Nanobody variants against a fungal stress-response A/B barrel protein

The target was a stress-response A/B barrel domain-containing protein from Sordariomycetes, possibly a single domain of the full protein.

Target sequence: MSSRLIHRVTMFKVQGADNQAQLLAAYDKLAKEQKRHGKPYIAYLCAGRSNREDPRNKGYTLVAHTKFRTMEDMRFYDNECEAHQELKALVKGLGVEAPLTVYFDGTPIVDLTHA

Starting nanobody (VHH) sequence: QVQLQESGGGLVQPGGSLRLSCAASGSTSGIHKMGWYRQAPGKQRELVAAITSSGSTLYADSVKGRFTISRDNAKNTVYLQMNSLKPEDTAVYYCTADELGDWLGYWGQGTQVTVSS

Predicted starting complex, target first:
């Protein structure tokens, strides 16, 4: 199956191990509870802490990578997904600066994880 | 620029009720979501309730069934009806407003709610 996915990367400057653990737990909860029309709709979700010893990280401490099949799914993620709204509410309560978010269309050019 | 003005806080006994109001003024046409956060001493700010312009709601588990958020779009005003109040609800309550896609949003100055016998 060769379909174009919308890739989305969100990077956070969340300081402190406890706050980072809370956000990672929120992404785990998001993965379990995300639904559109009663079914999971996020095609891929991975979140993790950045390597703090890499001098190129520019202060970003945690990164989430999601993929969506359609712009409509990503719009639902932003505007209507209850599970994502809970995660955004946690981040707003932490009082950190706004995360960097970018998205793009793409298919894997190289993917050796299935060989 | 958006300004948020809260009202309705105060001192109440356990089991009592309060109704918070928050009026938004300024450049409000871009506001998608309004809501309430609270902060007890020594704790993080936490979501209490939020409501979108289309009426979709989100509640913290600790307040479900006791608190009700509502919105008057014509007045750019959000309300929080707080029933069956518990000492654990004691906090400063902040009104918030977010534009679509905005993580930080706008915050009011806060109103104190104290639940004490």
């Amino acid at each position: 199956m060769s379909s174009r996915l919308i890739h989305r990367v969100t990077m956070f400057k969340v300081q402190g191990a406890d706050n980072q653990a809370q956000l990672l737990a929120a992404y785990d909860k998001l993965a379990k509870e995300q639904k559109r029309h009663g079914k999971p709709y996020i095609a891929y979700l991975c979140a993790g802490r950045s390597n703090r010893e890499d001098p190129r990280n520019k202060g970003y401490t945690l990164v989430a990578h999601t993929k969506f099949r359609t712009m409509e799914d990503m719009r639902f993620y932003d505007n209507e997904c209850e599970a994502h709204q809970e995660l955004k509410a946690l981040v707003k309560g932490l009082g950190v600066e706004a995360p960097l978010t970018v998205y793009f269309d793409g298919t894997p050019i190289v993917d050796l994880t299935h060989a | 620029q958006v300004q948020l003005q809260e009202s309705g806080g105060g001192l109440v006994q356990p089991g009592g009720s309060l109704r918070l109001s928050c009026a938004a003024s300024g450049s409000t046409s871009g506001i998608h979501k309004m809501g309430w956060y609270r902060q007890a001493p020594g704790k993080q700010r936490e979501l209490v309730a939020a409501i979108t312009s289309s009426g979709s709601t989100l509640y913290a588990d600790s307040v479900k069934g006791r608190f009700t958020i509502s919105r008057d779009n014509a007045k750019n005003t959000v309300y929080l009806q707080m029933n069956s109040l518990k000492p654990e609800d004691t906090a400063v309550y902040y009104c918030t407003a977010d534009e679509l896609g905005d993580w930080l949003g706008y915050w009011g100055q806060g109103t104190q709610v104290t639940v004490s016998s």

The site centred on the target's helical stretch from Asp78 to Leu94 and the following loop through Pro99, with Phe12 on a strand and Asn19 and Gln22 on another helix. Numbering ran sequentially along each chain, without an antibody scheme. All structures and outcomes were computed from models of the interface, and none was measured.

The starting nanobody was the first current lead. Its CDR3 residue Trp103 lay against target Phe12, Leu87, Lys88, Val91 and Pro99. Target Lys92 formed a salt bridge with binder Asp98, hydrogen-bonded to the backbone of binder Leu104, and touched binder Tyr37, Thr96 and Trp107.

Variant 1. L100M in CDR3 was predicted to be neutral. Methionine rested against target Asn79 just as leucine had, one nonpolar side chain standing in for another. The current lead was kept.

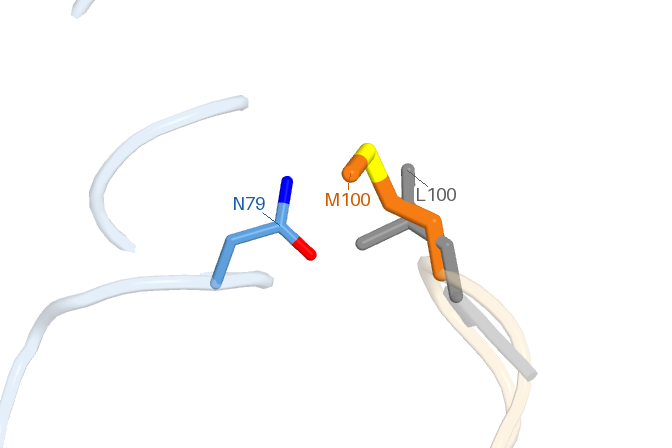
L100M beside target Asn79, with the old side chain in gray, the new one in orange and target residues in blue. In every panel, a dashed line is a polar contact in that particular model; the text follows the consensus of the predictions, so the two can differ.

Variant 2. K33M in CDR1 and G105D in CDR3 together were predicted to diminish binding and were dropped. Binder Lys33 had hydrogen-bonded to target Gln85, which methionine's side chain cannot do in the same way, and Gly105 had grazed target Lys92. Neither new residue was placed reliably, so the cause remained uncertain.

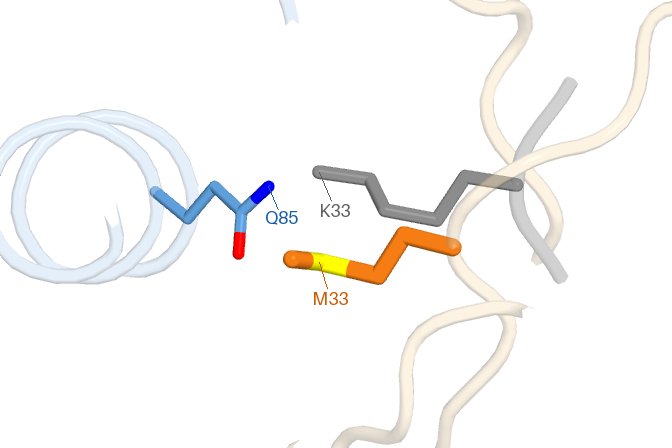
K33M with target Gln85.

Variant 3. With L58H in CDR2 and W103F in CDR3, predicted binding was much weaker. Binder Leu58 had lain against target Gln85 and Glu86, and Trp103 had covered the largely nonpolar patch around target Val91. The model gave no dependable arrangement for the new side chains, and neither could be blamed alone. Both were discarded.

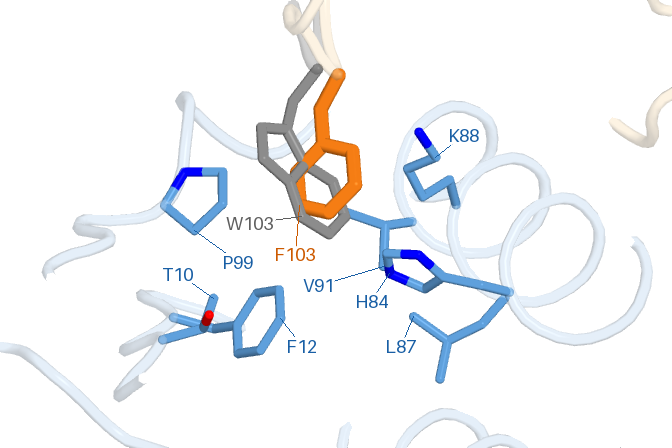
W103F with target Thr10, Phe12, His84, Leu87, Lys88, Val91 and Pro99.

Variant 4. The CDR3 pair L100F and G105E was predicted to be strongly deleterious and was rejected. The original residues had sat by target Asn79 and Lys92, respectively. Glutamate near a lysine might seem favorable, but the placement of both new residues was too uncertain to show a salt bridge or explain the loss.

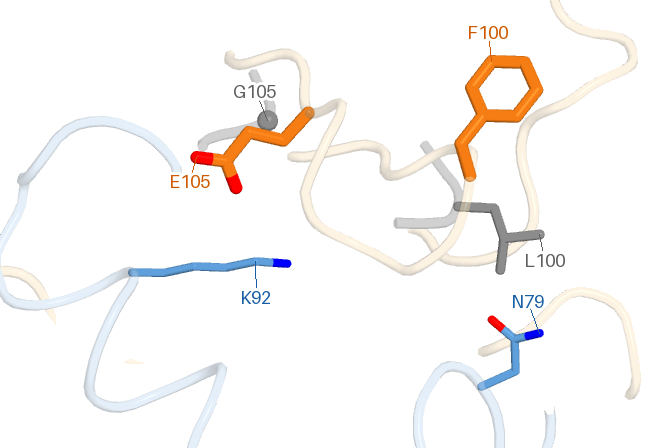
L100F and G105E with target Asn79 and Lys92.

Variant 5. G101Y in CDR3 was predicted to boost binding. Glycine had made no lasting contact, whereas tyrosine reached target Asp78. The added surface probably outweighed the loss of binder Leu100's contact with target Asn79. This variant became the current lead.

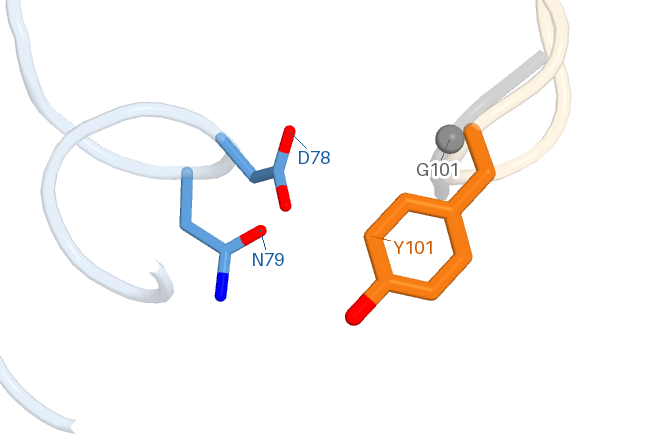
G101Y with target Asp78 and Asn79.

Variant 6. Adding T52L in CDR2 gave a nanobody predicted to bind more tightly. Threonine had not engaged the target consistently, but the longer leucine settled against target Gln85. Binder His32 also gained a hydrogen bond to the backbone of target Asn79, and binder Leu100 regained its contact there, suggesting better seating along the helix. T52L was carried forward.

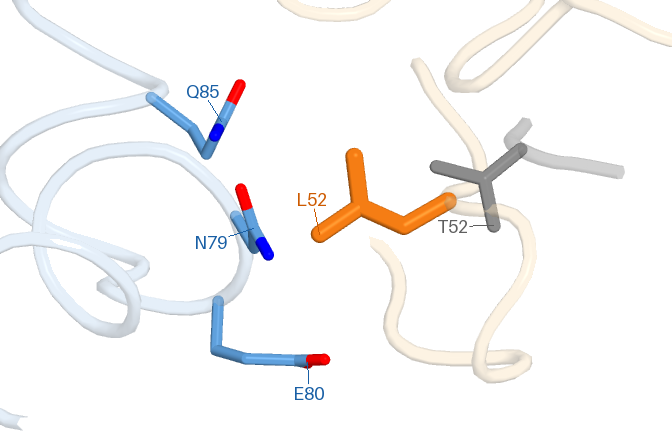
T52L with target Asn79, Glu80 and Gln85.

Variant 7. Combining S54T in CDR2 with Y101V was predicted to be harmful. Binder Ser54 had only brushed target Glu80, while Tyr101 had rested on target Asp78, and neither replacement held a contact. Valine's shorter reach was a plausible cause, although the two effects were not separated. The current lead stood.

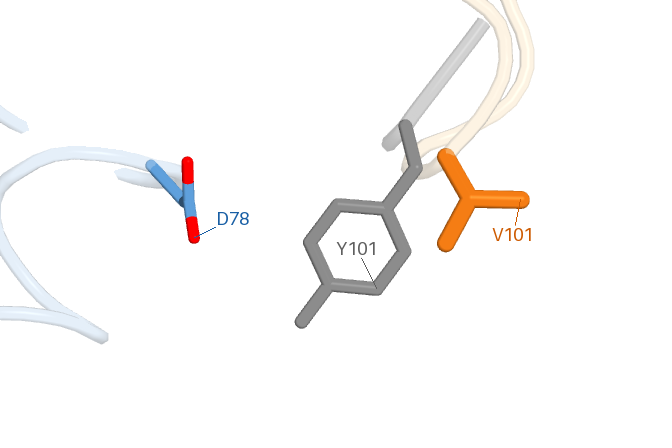
Y101V with target Asp78.

Variant 8. Predicted binding was weaker with L52E. Glutamate exchanged leucine's packing against target Gln85 for a hydrogen bond, while binder His32 lost target Asn79 and binder Leu58 lost target Glu82. A negative charge may have been poorly suited to this already acidic stretch. Leucine was retained.

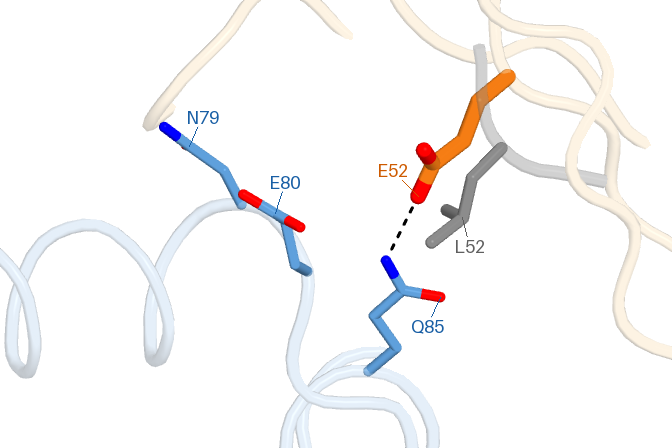
L52E with target Asn79, Glu80 and Gln85.

Variant 9. L100R left predicted binding essentially unchanged. Leucine had touched target Asp78 and Asn79; arginine touched only Asn79 and hydrogen-bonded to it. A hydrogen bond that merely replaces one to water may gain little. The replacement was not adopted.

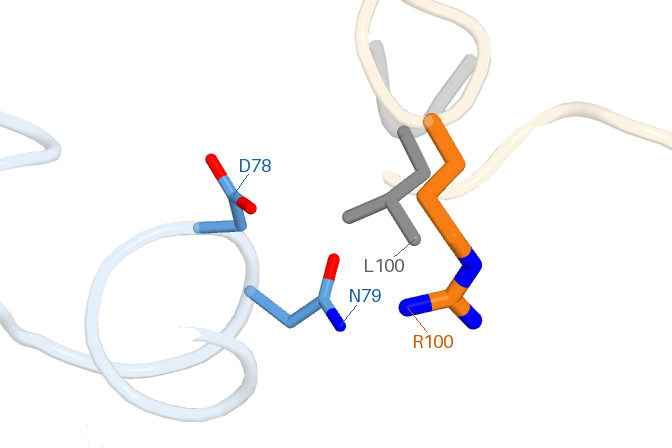
L100R with target Asp78 and Asn79.

Variant 10. T96I in CDR3 was predicted to diminish binding and was dropped. Both side chains lay against target Lys92, and binder Trp103 even gained a backbone hydrogen bond to it, so the contacts did not explain the loss. A small, polar residue may simply have suited the surroundings of this charged lysine better.

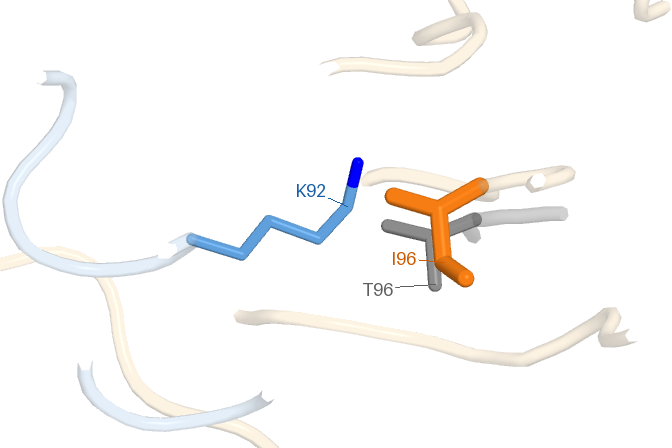
T96I with target Lys92.

Variant 11. The variant carrying L52Y and G105W was predicted to bind far more weakly. Tyrosine scarcely reached target Gln85, where leucine had packed, and tryptophan pressed on target Lys92, which glycine had only skimmed. Binder Gln44 switched from target Gln22 to Asn19, and binder His32 lost its hydrogen bond to target Asn79. Despite some new contacts, these changes suggested a displaced nanobody, with either bulky ring potentially responsible. Neither was kept.

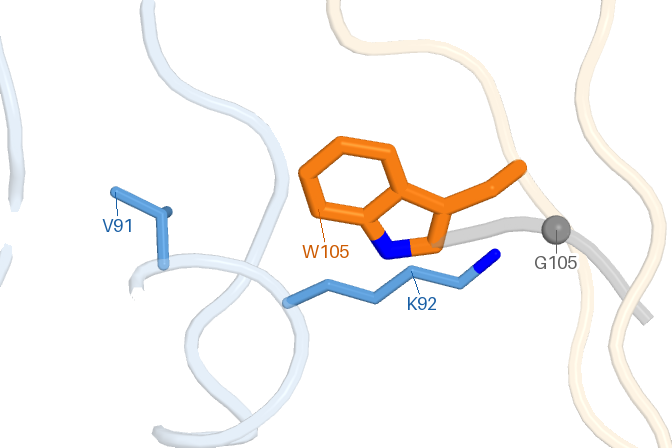
G105W with target Val91 and Lys92.

Variant 12. H32Y in CDR1 together with L100K was predicted to be harmless, with no gain. Tyrosine traded histidine's hydrogen bond to the target Asn79 backbone for bonds to target Gln85 and Lys88. Lysine only grazed target Asn79, where leucine had touched both it and Asp78. Gains and losses may have balanced, and the current lead remained.

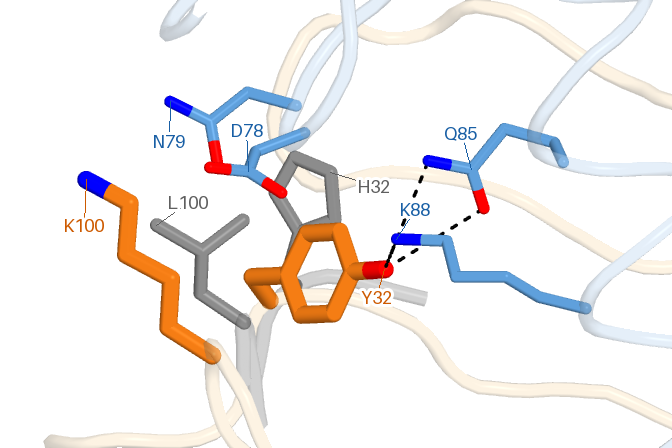
H32Y and L100K with target Asp78, Asn79, Gln85 and Lys88.

Variant 13. H32T made no appreciable difference to predicted binding. Threonine gave up histidine's packing and hydrogen bond at target Asn79 and found no stable substitute, suggesting that those contacts contributed little. Histidine stayed.

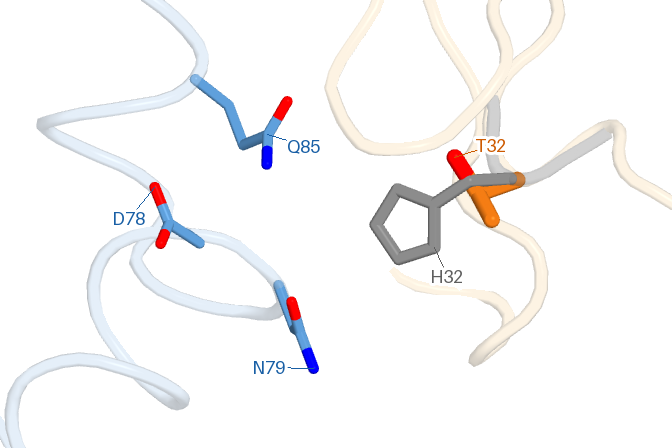
H32T with target Asp78, Asn79 and Gln85.

Variant 14. W103Y was predicted to be neutral and was not carried forward. Tyrosine kept tryptophan's contacts with target Lys88 and Val91 but lost Phe12, Leu87 and Pro99. Its new backbone hydrogen bond to target Lys92, and added packing of binder Leu104 against target Val91 and Lys92, may have compensated.

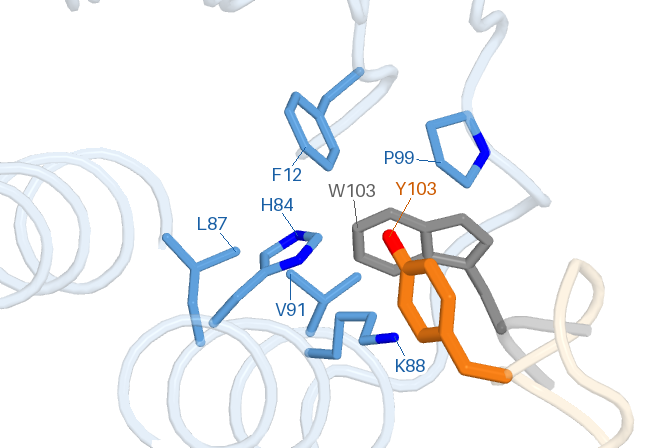
W103Y with target Phe12, His84, Leu87, Lys88, Val91 and Pro99.

Variant 15. The CDR3 replacements E99R and L104V were jointly predicted to be beneficial. Valine preserved leucine's backbone hydrogen bond to target Lys92 and added contact with target Ala98. Neither glutamate nor arginine at binder position 99 steadily touched the target, though the charge reversal could have favored the acidic site from a distance. Credit could not be divided, and both entered the current lead.

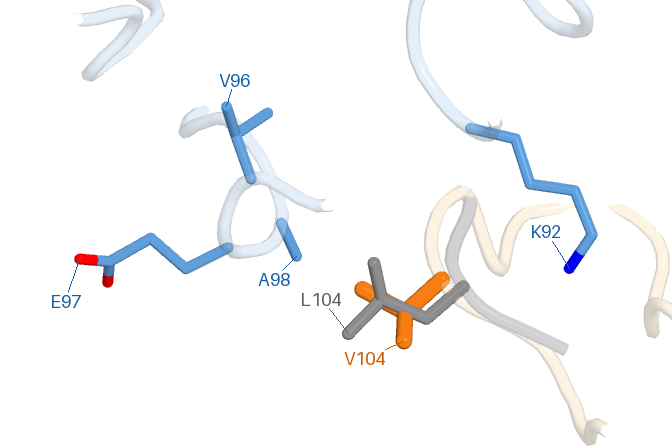
L104V with target Lys92, Val96, Glu97 and Ala98.

Variant 16. W103F, this time alone, was predicted to be deleterious. Phenylalanine kept target Val91 and Pro99 and picked up Ala98, but lost Phe12, Leu87 and Lys88. The tolerated tyrosine had held Lys88, so that contact, or a polar group on the ring, may have mattered. Tryptophan was retained.

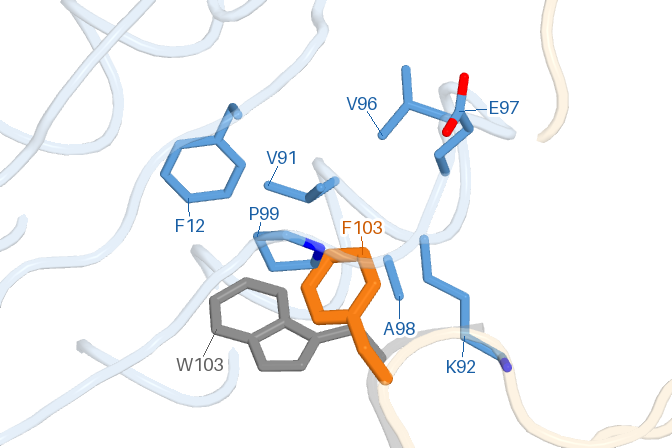
W103F with target Phe12, Val91, Lys92, Val96, Glu97, Ala98 and Pro99.

Variant 17. With D98E in CDR3, the nanobody was predicted to bind more weakly. Glutamate maintained the salt bridge to target Lys92 but lacked aspartate's packing against it. The extra methylene probably spoiled a close fit despite the conserved charge, and aspartate stayed.

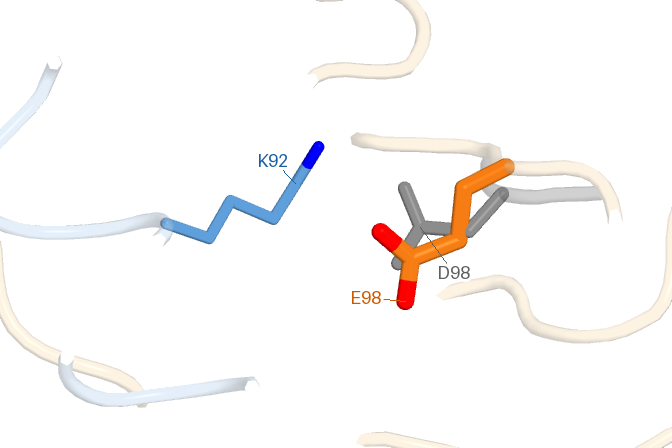
D98E with target Lys92.

Variant 18. G105L was predicted to diminish binding sharply and was rejected. Leucine packed against target Lys92, which glycine had hardly met, but binder Tyr37 and Thr96 lost their hold on that lysine. Binder Lys33 ended up near its like charge, and binder Gln44 lost its hydrogen bond to target Gln22. Small gains elsewhere did not compensate. A side chain here apparently disrupted the arrangement around Lys92, consistent with the losses in variants 2, 4 and 11.

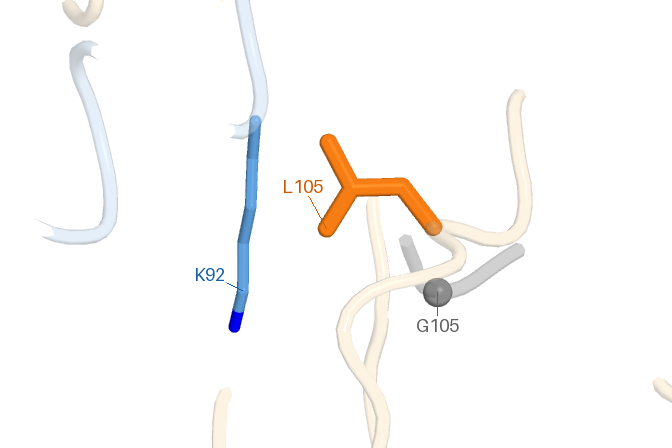
G105L with target Lys92.

Variant 19. L100F on its own was predicted to be neutral, and the current lead was unchanged. Phenylalanine lay against target Asn79 as leucine had. This pointed to G105E as the likelier cause of the loss in variant 4, although that pair was tested on an earlier lead.

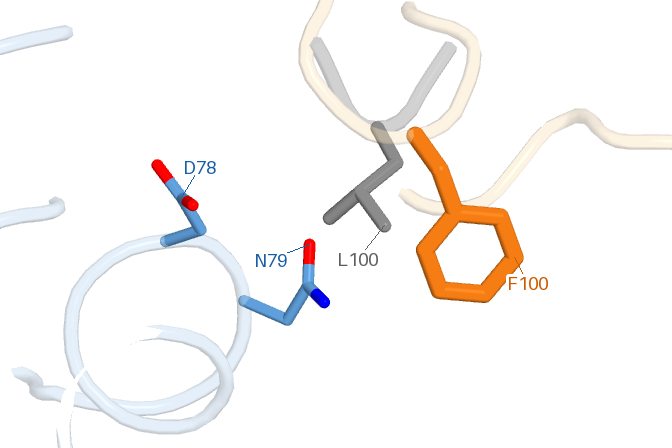
L100F with target Asp78 and Asn79.

The best design overall was variant 15, carrying T52L, E99R, G101Y and L104V. It was predicted to bind much more tightly than the starting nanobody, with moderate confidence in the modelled interface.

Final sequence: QVQLQESGGGLVQPGGSLRLSCAASGSTSGIHKMGWYRQAPGKQRELVAAILSSGSTLYADSVKGRFTISRDNAKNTVYLQMNSLKPEDTAVYYCTADRLYDWVGYWGQGTQVTVSS

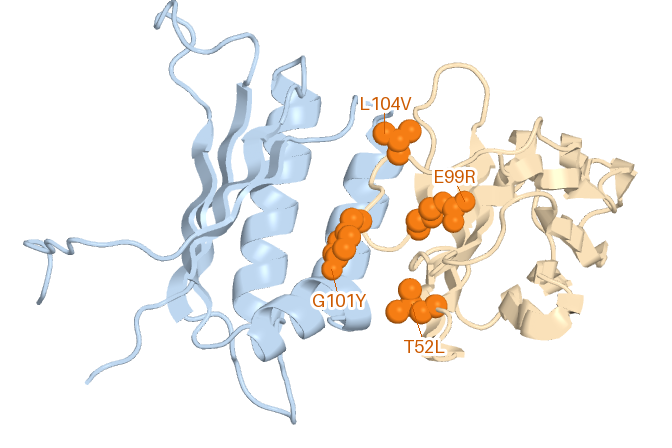
The final complex, with the target in pale blue, the binder in pale orange and side chains differing from the start as orange spheres.

The predictions favored a close fit around target Lys92: a short acidic partner at binder position 98, threonine rather than isoleucine at 96, and glycine at 105. Binder Tyr37, Trp107 and the backbone at 104 completed that setting. For the patch around target Lys88 and Val91, they favored tryptophan or tyrosine at binder position 103 over phenylalanine.

Along the helix, the models preferred leucine at binder position 52 against target Gln85 and tyrosine at 101 against target Asp78. Binder Arg99 and Val104 were favored as a pair, while positions 32 and 100 tolerated varied side chains. The predictions argued against a side chain at 105, a longer acid at 98 and a negative charge at 52, and an extra hydrogen bond was no guarantee of stronger predicted binding.